# Designing a minibinder for a nucleotidyltransferase domain protein

The target is a nucleotidyltransferase domain protein from Oceanospirillales.

Target sequence: MDNQEALTIVVSKIQSHFGAQLQGVLLYGSRAKGNSRPGSDYDIAILCDQNIPASECWRLAQDIAATLNQDVDLIDLWQATTVLRKEVVVYGVWLYQRDRVQCEEFVTHTLSQYQNLNVERRDLLAAIENDIRNSTKGNNADG

Starting binder: SLSFEEKEAAVRRRAEEQGPAAAPGVKADIRRDVVEGEITKDQGFELLDLLSRSLVARARRRRARRRGRGRRRR

A model of the two together, with the target as the first chain:
């Protein structure tokens, strides 16, 4: 089974499972970056109208994996960490989009949230460094 | 003091109750907890991400409720 045939099966099974609630499907990881080997996992991200329980993602992944005879990892992109979500939208490949505009809005929102998170992390580090510096100065000044 | 799991729950609850207005207080608590050694720096980053994700989820739920109430046939 070649890669394109496998991805067609992946999309078909996911569409059958979620129906009209499916917003999009992305391939990510090594296969999306073009540096996979034969037998590498299929890393798949799903966007749905509703949150997908982790057990449901796992069961669907196992069903697809059995059909492909290869490992499959499915994640609910809405519930992923902000960093993972950004990685998927930047380096991943869209396999299905219910509504292109809706998917573009998700990408824009994800990138904005990623930028905001980076600012917040930088500010936390700066605040920690200031508190350490002030504690060190206070100790020396006090005596 | 609260366990990390309890701190996560507090972040989710404050984000839900106050929305974006929760952010300054939650960030201040995260900074204090890292400086005082209650949580690691990496745990602090996890809580910042959780705050961001909780606010996104809240906004997503609020948009869904508005679409339900504001549908054309209503």
């Amino acid at each position: 089974m070649d890669n394109q045939e496998a991805l067609t099966i992946v999309v078909s099974k996911i569409q059958s499972h979620f129906g009209a609630q499916l917003q999009g499907v992305l391939l990510y990881g090594s296969r999306a970056k073009g540096n996979s080997r034969p037998g590498s996992d299929y890393d798949i991200a799903i966007l749905c109208d509703q949150n997908i329980p982790a057990s449901e993602c796992w069961r669907l992944a196992q069903d697809i994996a059995a059909t492909l005879n290869q490992d499959v990892d499915l994640i609910d992109l809405w519930q992923a960490t902000t960093v993972l979500r950004k990685e998927v939208v930047v380096y991943g490949v869209w396999l299905y989009q219910r509504d292109r505009v809706q998917c573009e809005e998700f990408v824009t929102h994800t990138l904005s949230q990623y930028q905001n998170l980076n600012v917040e992390r930088r500010d936390l580090l700066a605040a920690i460094e200031n508190d350490i510096r002030n504690s060190t100065k206070g100790n020396n000044a006090d005596g | 003091s609260l366990s990390f799991e309890e701190k996560e729950a507090a972040v989710r609850r404050r984000a839900e109750e106050q929305g974006p207005a929760a952010a300054p207080g939650v960030k201040a608590d995260i900074r204090r907890d890292v400086v005082e050694g209650e949580i690691t720096k990496d745990q602090g980053f996890e809580l910042l991400d959780l705050l961001s994700r909780s606010l996104v989820a809240r906004a997503r739920r609020r948009r869904a409720r508005r679409r339900g109430r504001g549908r054309r046939r209503r």

All structures and binding effects here are computational predictions rather than laboratory measurements.

## The binder's contact helices

Trial 1. What happens with L50->T + S52->R, in the binder's helix 3?

Prediction: The modelled interface deteriorates sharply. Binder S52 originally hydrogen-bonds to target Q113, while binder L50 has no lasting partner on the target. The variant cannot be placed reliably, so contacts cannot explain the loss. The starting design remains the incumbent, the best so far.

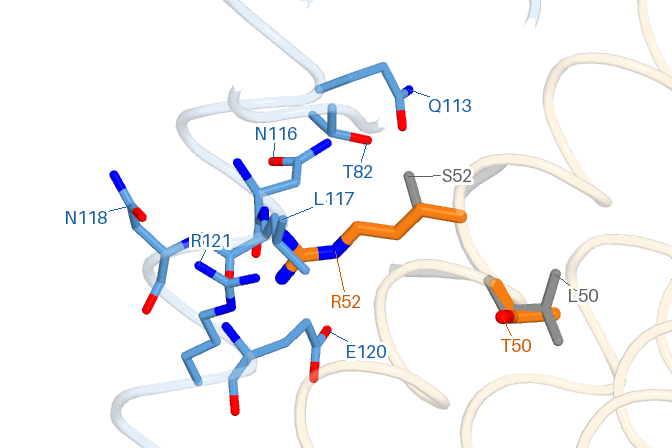
L50->T + S52->R overlaid on the earlier pose near target Q113, L117 and E120, with old side chains gray, new ones orange and target residues blue. These views use one predicted model apiece and draw its polar contacts as dashes; the text counts only contacts that most of the models share.

Trial 2. How does helix 2 respond to K27->F + V34->F?

Prediction: The modelled interface deteriorates greatly, and the pose becomes uncertain. In the incumbent, K27 forms a salt bridge with target E120 and V34 rests against target I128. Phenylalanine cannot supply that charge and is much bulkier than valine, so either change could be responsible.

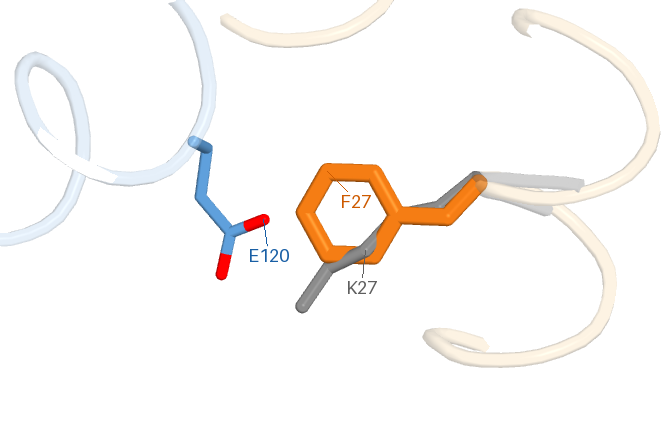
K27->F beside target E120, superimposed on the earlier pose.

Trial 3. What follows from S52->R + V56->D in helix 3?

Prediction: The modelled interface improves, and this becomes the incumbent. Arginine keeps serine's hydrogen bond to target Q113, lies along target N116 and L117, and reaches a salt bridge with target E120. At binder position 56, packing against target W78, H109 and Q113 gives way to a hydrogen-bonded contact with H109. Binder R31 also gains a salt bridge to target D131.

The added polar pairings plausibly help, though neither change is tested alone. Since S52->R also appears in trial 1, its companion change evidently matters.

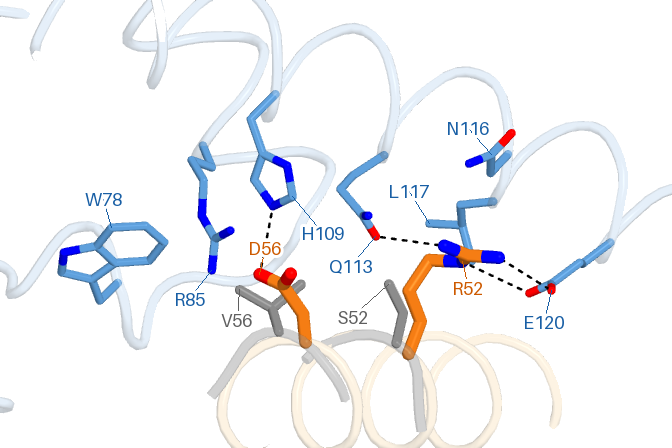
S52->R + V56->D with target W78, H109, Q113 and E120.

Trial 4. What does R31->L + G44->F do across the two helices?

Prediction: The modelled interface deteriorates badly, leaving no dependable pose. Leucine cannot reproduce binder R31's salt bridge to target D131. Binder G44 only grazes target L124, and a ring may not fit where glycine sits.

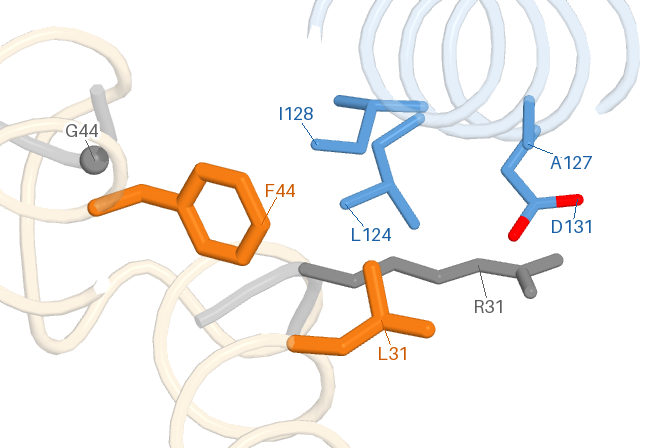
R31->L + G44->F near target L124, A127, I128 and D131.

## Along helix 3

Trial 5. How do the adjacent changes L48->Y + D49->R fare?

Prediction: The modelled interface deteriorates severely, and the binder's placement is unclear. Binder L48 normally nestles among target L117, E120, R121 and L124, while binder D49 hydrogen-bonds to the backbone and side chain of target T82. Tyrosine may crowd the first site, and arginine cannot accept hydrogen bonds as aspartate does.

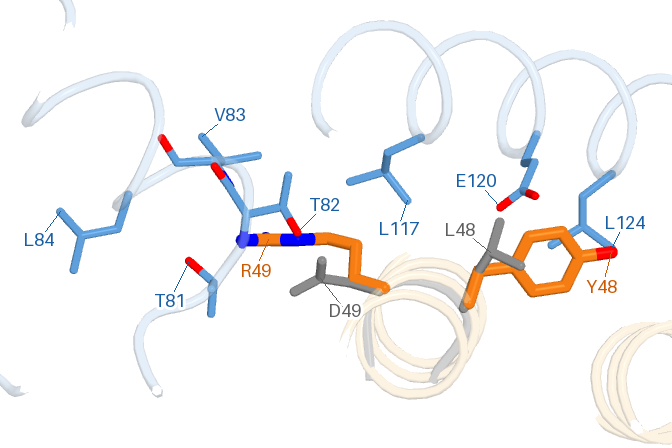
L48->Y + D49->R laid over the earlier pose, near target T82, L117 and L124.

Trial 6. What comes of two tryptophans, F45->W + R60->W?

Prediction: The modelled interface deteriorates greatly. Binder W45 retains phenylalanine's contacts with target R121, L124 and L125. Binder W60 still meets target W78 and adds target Q102, F106 and a hydrogen bond to Q23. These contacts do not explain the decline, a reminder that touching more of the target need not help.

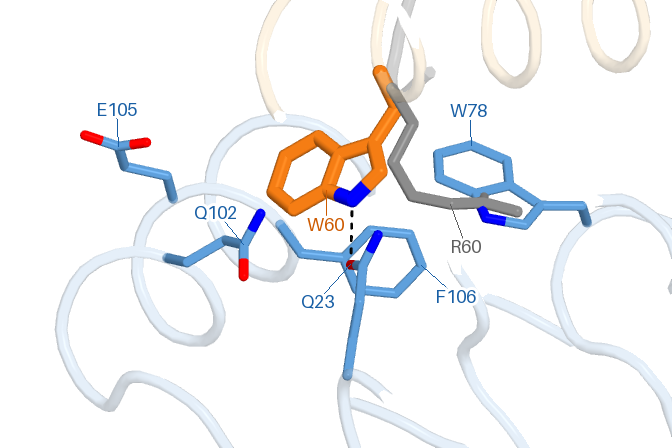
R60->W with target Q23, W78, Q102 and F106, the old binder overlaid on the new pose.

Trial 7. Where does K41->R + D49->M lead?

Prediction: The modelled interface deteriorates steeply. Binder R41, like the lysine before it, only brushes the target around L125. Methionine keeps aspartate's contact with target L117 but loses the hydrogen bonds to target T82, a plausible cause. Binder R52 also loses its hydrogen bond to target Q113.

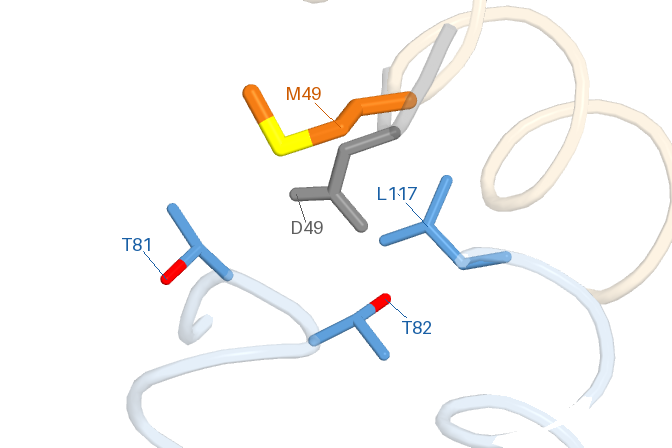
D49->M beside target T81, T82 and L117.

Trial 8. What is the effect of L48->F + R53->H?

Prediction: The modelled interface deteriorates heavily, with no trustworthy pose. The incumbent's L48 fits against the target helix from L117 to L124, and its R53 leans on target T81. Rigid rings may suit these spots less well, but their separate effects are unknown.

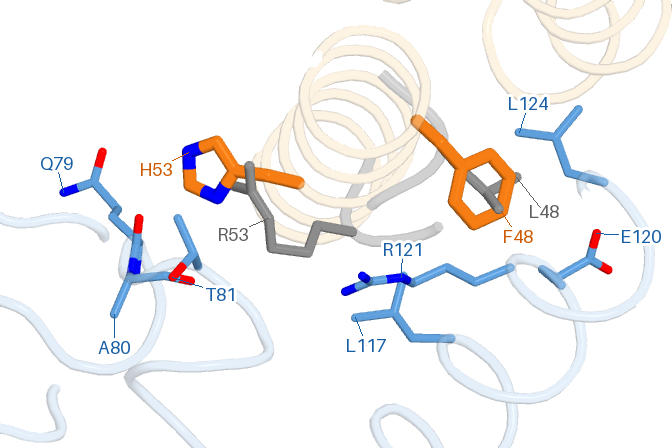
L48->F + R53->H with target T81, L117, R121 and L124.

Trial 9. What if two charges trade places through D49->K + R52->D?

Prediction: The modelled interface deteriorates sharply, and no clear arrangement emerges. Net charge is preserved, but location probably matters more. Lysine cannot accept hydrogen bonds from target T82, and aspartate at binder position 52 could repel target E120, which arginine attracts.

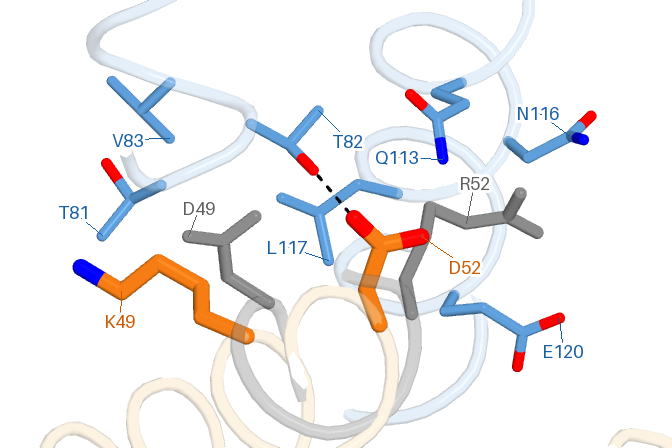
D49->K + R52->D near target T82, Q113 and E120.

## Helix 2 and its partners on helix 3

Trial 10. How does the design take K27->H + R52->W?

Prediction: The modelled interface deteriorates. Both original residues form salt bridges with target E120. Histidine offers a hydrogen bond instead, while tryptophan lies against target N116 and E120 and drops the hydrogen bond to target Q113. Losing positive charge around the glutamate is a likely cost.

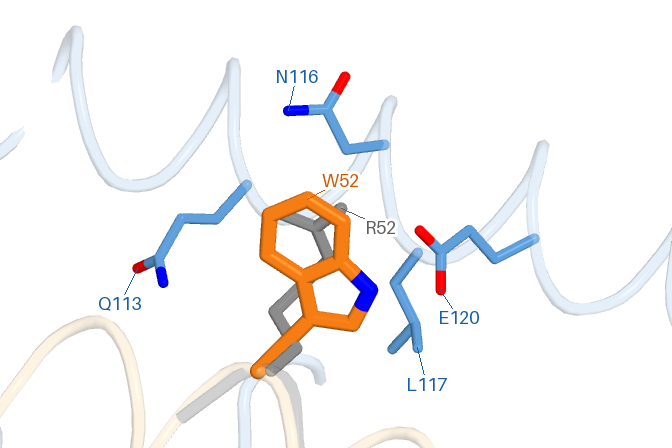
R52->W with target Q113, N116, L117 and E120.

Trial 11. What results from R31->M + V34->Y in helix 2?

Prediction: The modelled interface deteriorates severely, with the pose in doubt. Methionine resembles arginine in reach but has no charge to pair with target D131. Tyrosine may also be too large for valine's place against target I128.

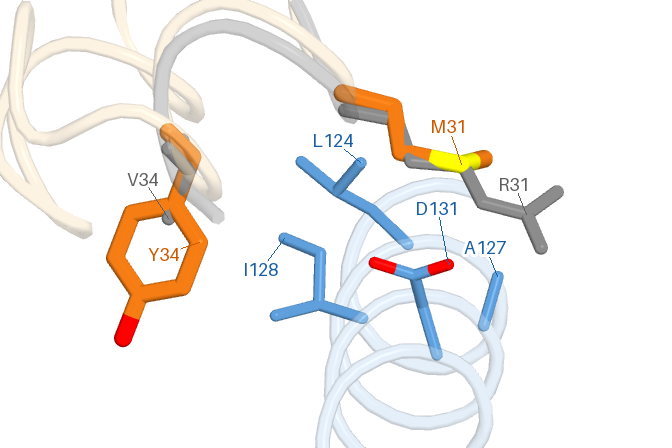
R31->M + V34->Y beside target A127, I128 and D131.

Trial 12. How does F45->S + R60->W compare with the incumbent?

Prediction: The modelled interface deteriorates by a wide margin. Serine still touches target R121 but gives up phenylalanine's packing against target L124 and L125. Binder W60 keeps target W78 and adds target F106. Lost hydrophobic cover may matter, although R60->W is shared with trial 6 and could contribute to both results.

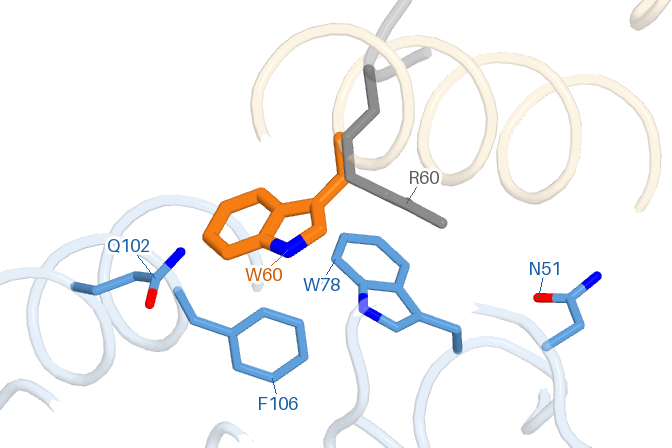
R60->W among target N51, W78, Q102 and F106.

Trial 13. What does I30->Q + V34->F mean for helix 2?

Prediction: The modelled interface deteriorates greatly, and the binder has no reliable position. In the incumbent, I30 and V34 meet target L124 and I128, respectively. A polar amide and a bulky ring may each disturb this hydrophobic fit.

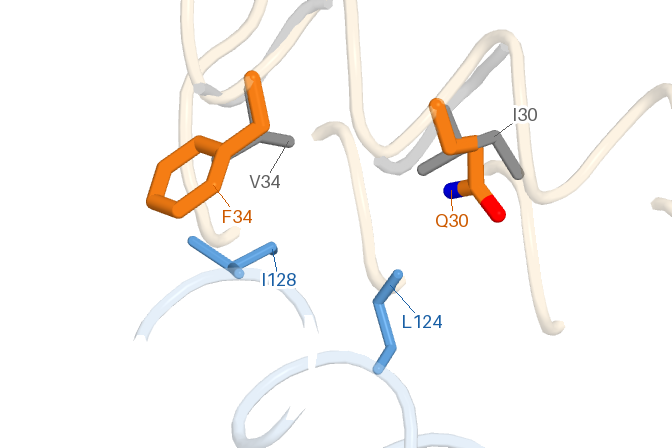
I30->Q + V34->F superimposed on the earlier pose, with target L124 and I128.

Trial 14. Which way does V34->Y + R52->T move the design?

Prediction: The modelled interface deteriorates substantially. Tyrosine preserves valine's contact with target I128, so a ring can sit there. Threonine touches only target Q113, giving up arginine's hydrogen bond, salt bridge and longer reach. That loss may contribute, but every variant with a ring at binder position 34 has also fared poorly.

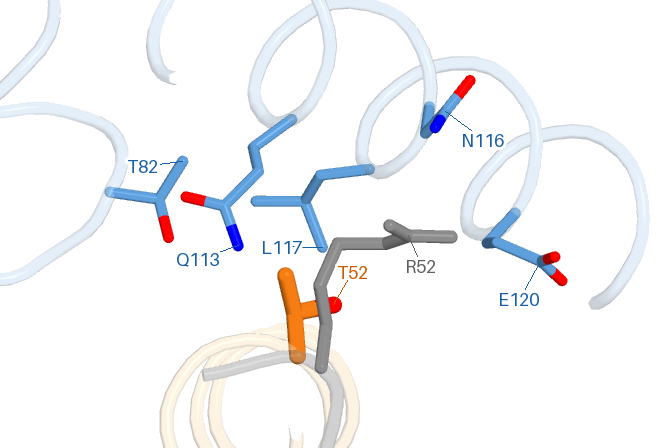
R52->T near target Q113, N116, L117 and E120.

Trial 15. What do two glutamates, R31->E + D49->E, bring?

Prediction: The modelled interface deteriorates steeply. Binder E49 retains the hydrogen bonds to target T82 but leaves target L117. Binder E31 loses the salt bridge to target D131, and binder K27 switches from target E120 to D123. Repulsion from target D131 is plausible, though the longer acid at position 49 may share the blame.

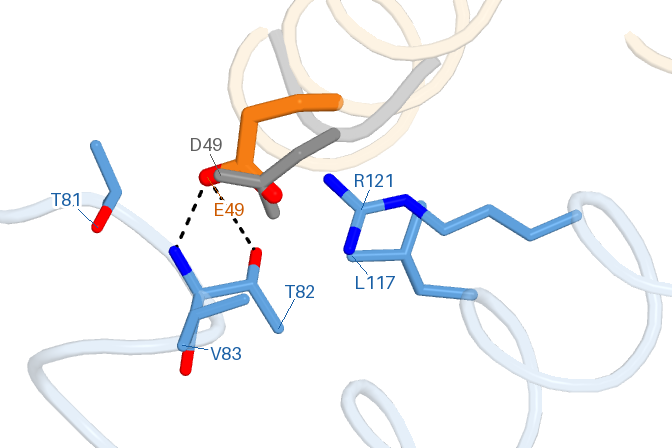
D49->E with target T81, T82 and L117.

Trial 16. How does K27->E + R31->T play out?

Prediction: The modelled interface deteriorates drastically, and its geometry is uncertain. These changes remove the positive charges that pair helix 2 with target E120 and D131. The result fits the idea that this acidic stretch favors basic partners.

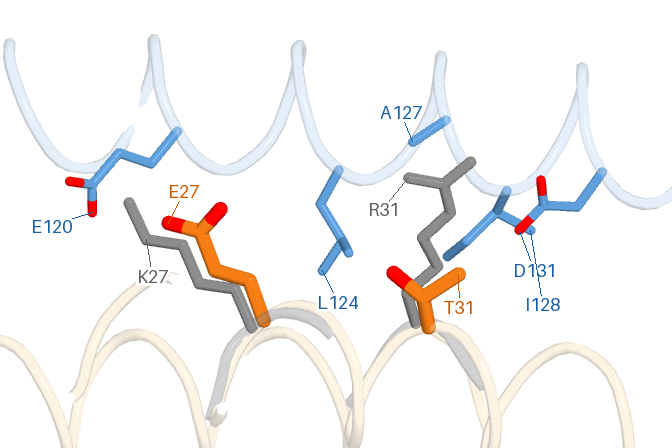
K27->E + R31->T overlaid on the earlier pose, near target E120, A127 and D131.

## The middle and start of helix 3

Trial 17. What happens with two phenylalanines, L48->F + R52->F?

Prediction: The modelled interface deteriorates. Binder F48 keeps leucine's contacts except target R121. Binder F52 covers target Q113, N116 and L117 without arginine's hydrogen bond or salt bridge. Packing alone seems a poor substitute, although either ring could be costly.

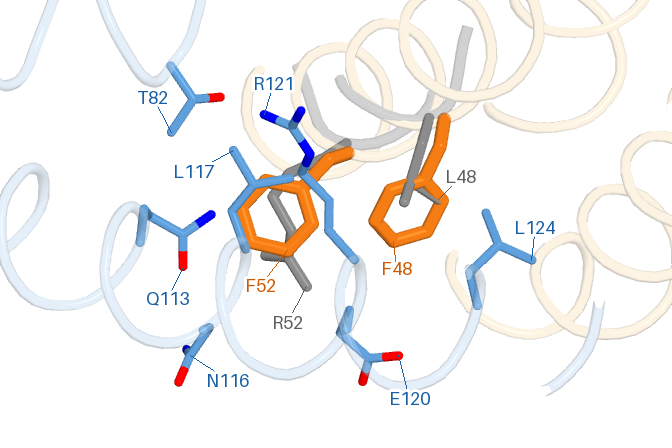
L48->F + R52->F with target Q113, L117, E120 and L124.

Trial 18. What does K41->L + D42->E do near the start of helix 3?

Prediction: The modelled interface improves, and both changes are carried forward. Leucine settles against target L125, which lysine only skims, while neither acid at binder position 42 makes a lasting target contact. Binder F45 gains a backbone hydrogen bond to target R121, though binder L48 loses touch with target L117. Hydrophobic pairing of the leucines is a reasonable explanation, but D42->E could help indirectly, since glutamate favors helices more than aspartate does.

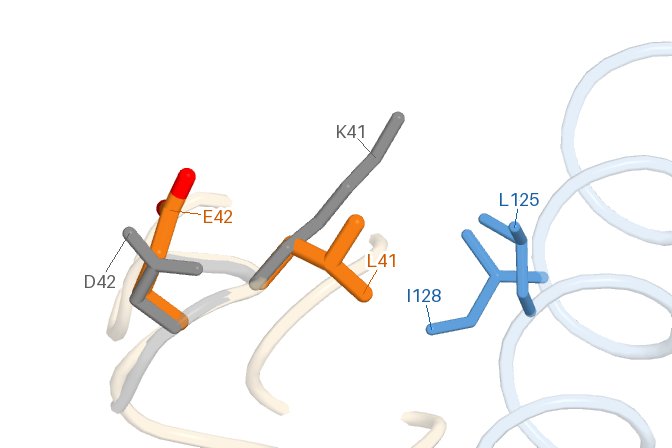
K41->L + D42->E with target L125 and I128.

## The whole interface

The best design comes from trial 18 and carries K41->L + D42->E + S52->R + V56->D. Its modelled interface improves greatly on the starting one and is predicted with confidence.

Final binder: SLSFEEKEAAVRRRAEEQGPAAAPGVKADIRRDVVEGEITLEQGFELLDLLRRSLDARARRRRARRRGRGRRRR

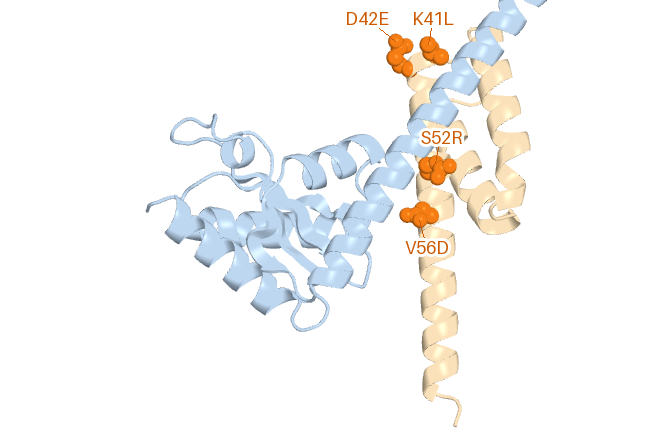
The final complex, with the target pale blue, the binder pale orange and side chains that differ from the start as orange spheres.

The predictions favor a hydrophobic strip facing target L124, L125 and I128, supplied by binder I30, V34, V35, L41, F45 and L48. Around it they favor positive side chains, with binder K27 and R52 pairing with target E120, and binder R31 with target D131.

Short acids suit the neighbouring polar sites. Binder D49 hydrogen-bonds to target T82, and binder D56 to target H109, with a salt bridge to target R85 in the final model. Binder R53 and R60 extend the contact to target T81, W78 and N51.

The predictions disfavor removing or reversing the paired charges, shrinking binder F45, and placing aromatic rings at binder positions 34, 48, 52 or 60. Because every trial combines two changes, these preferences for individual positions remain inferences.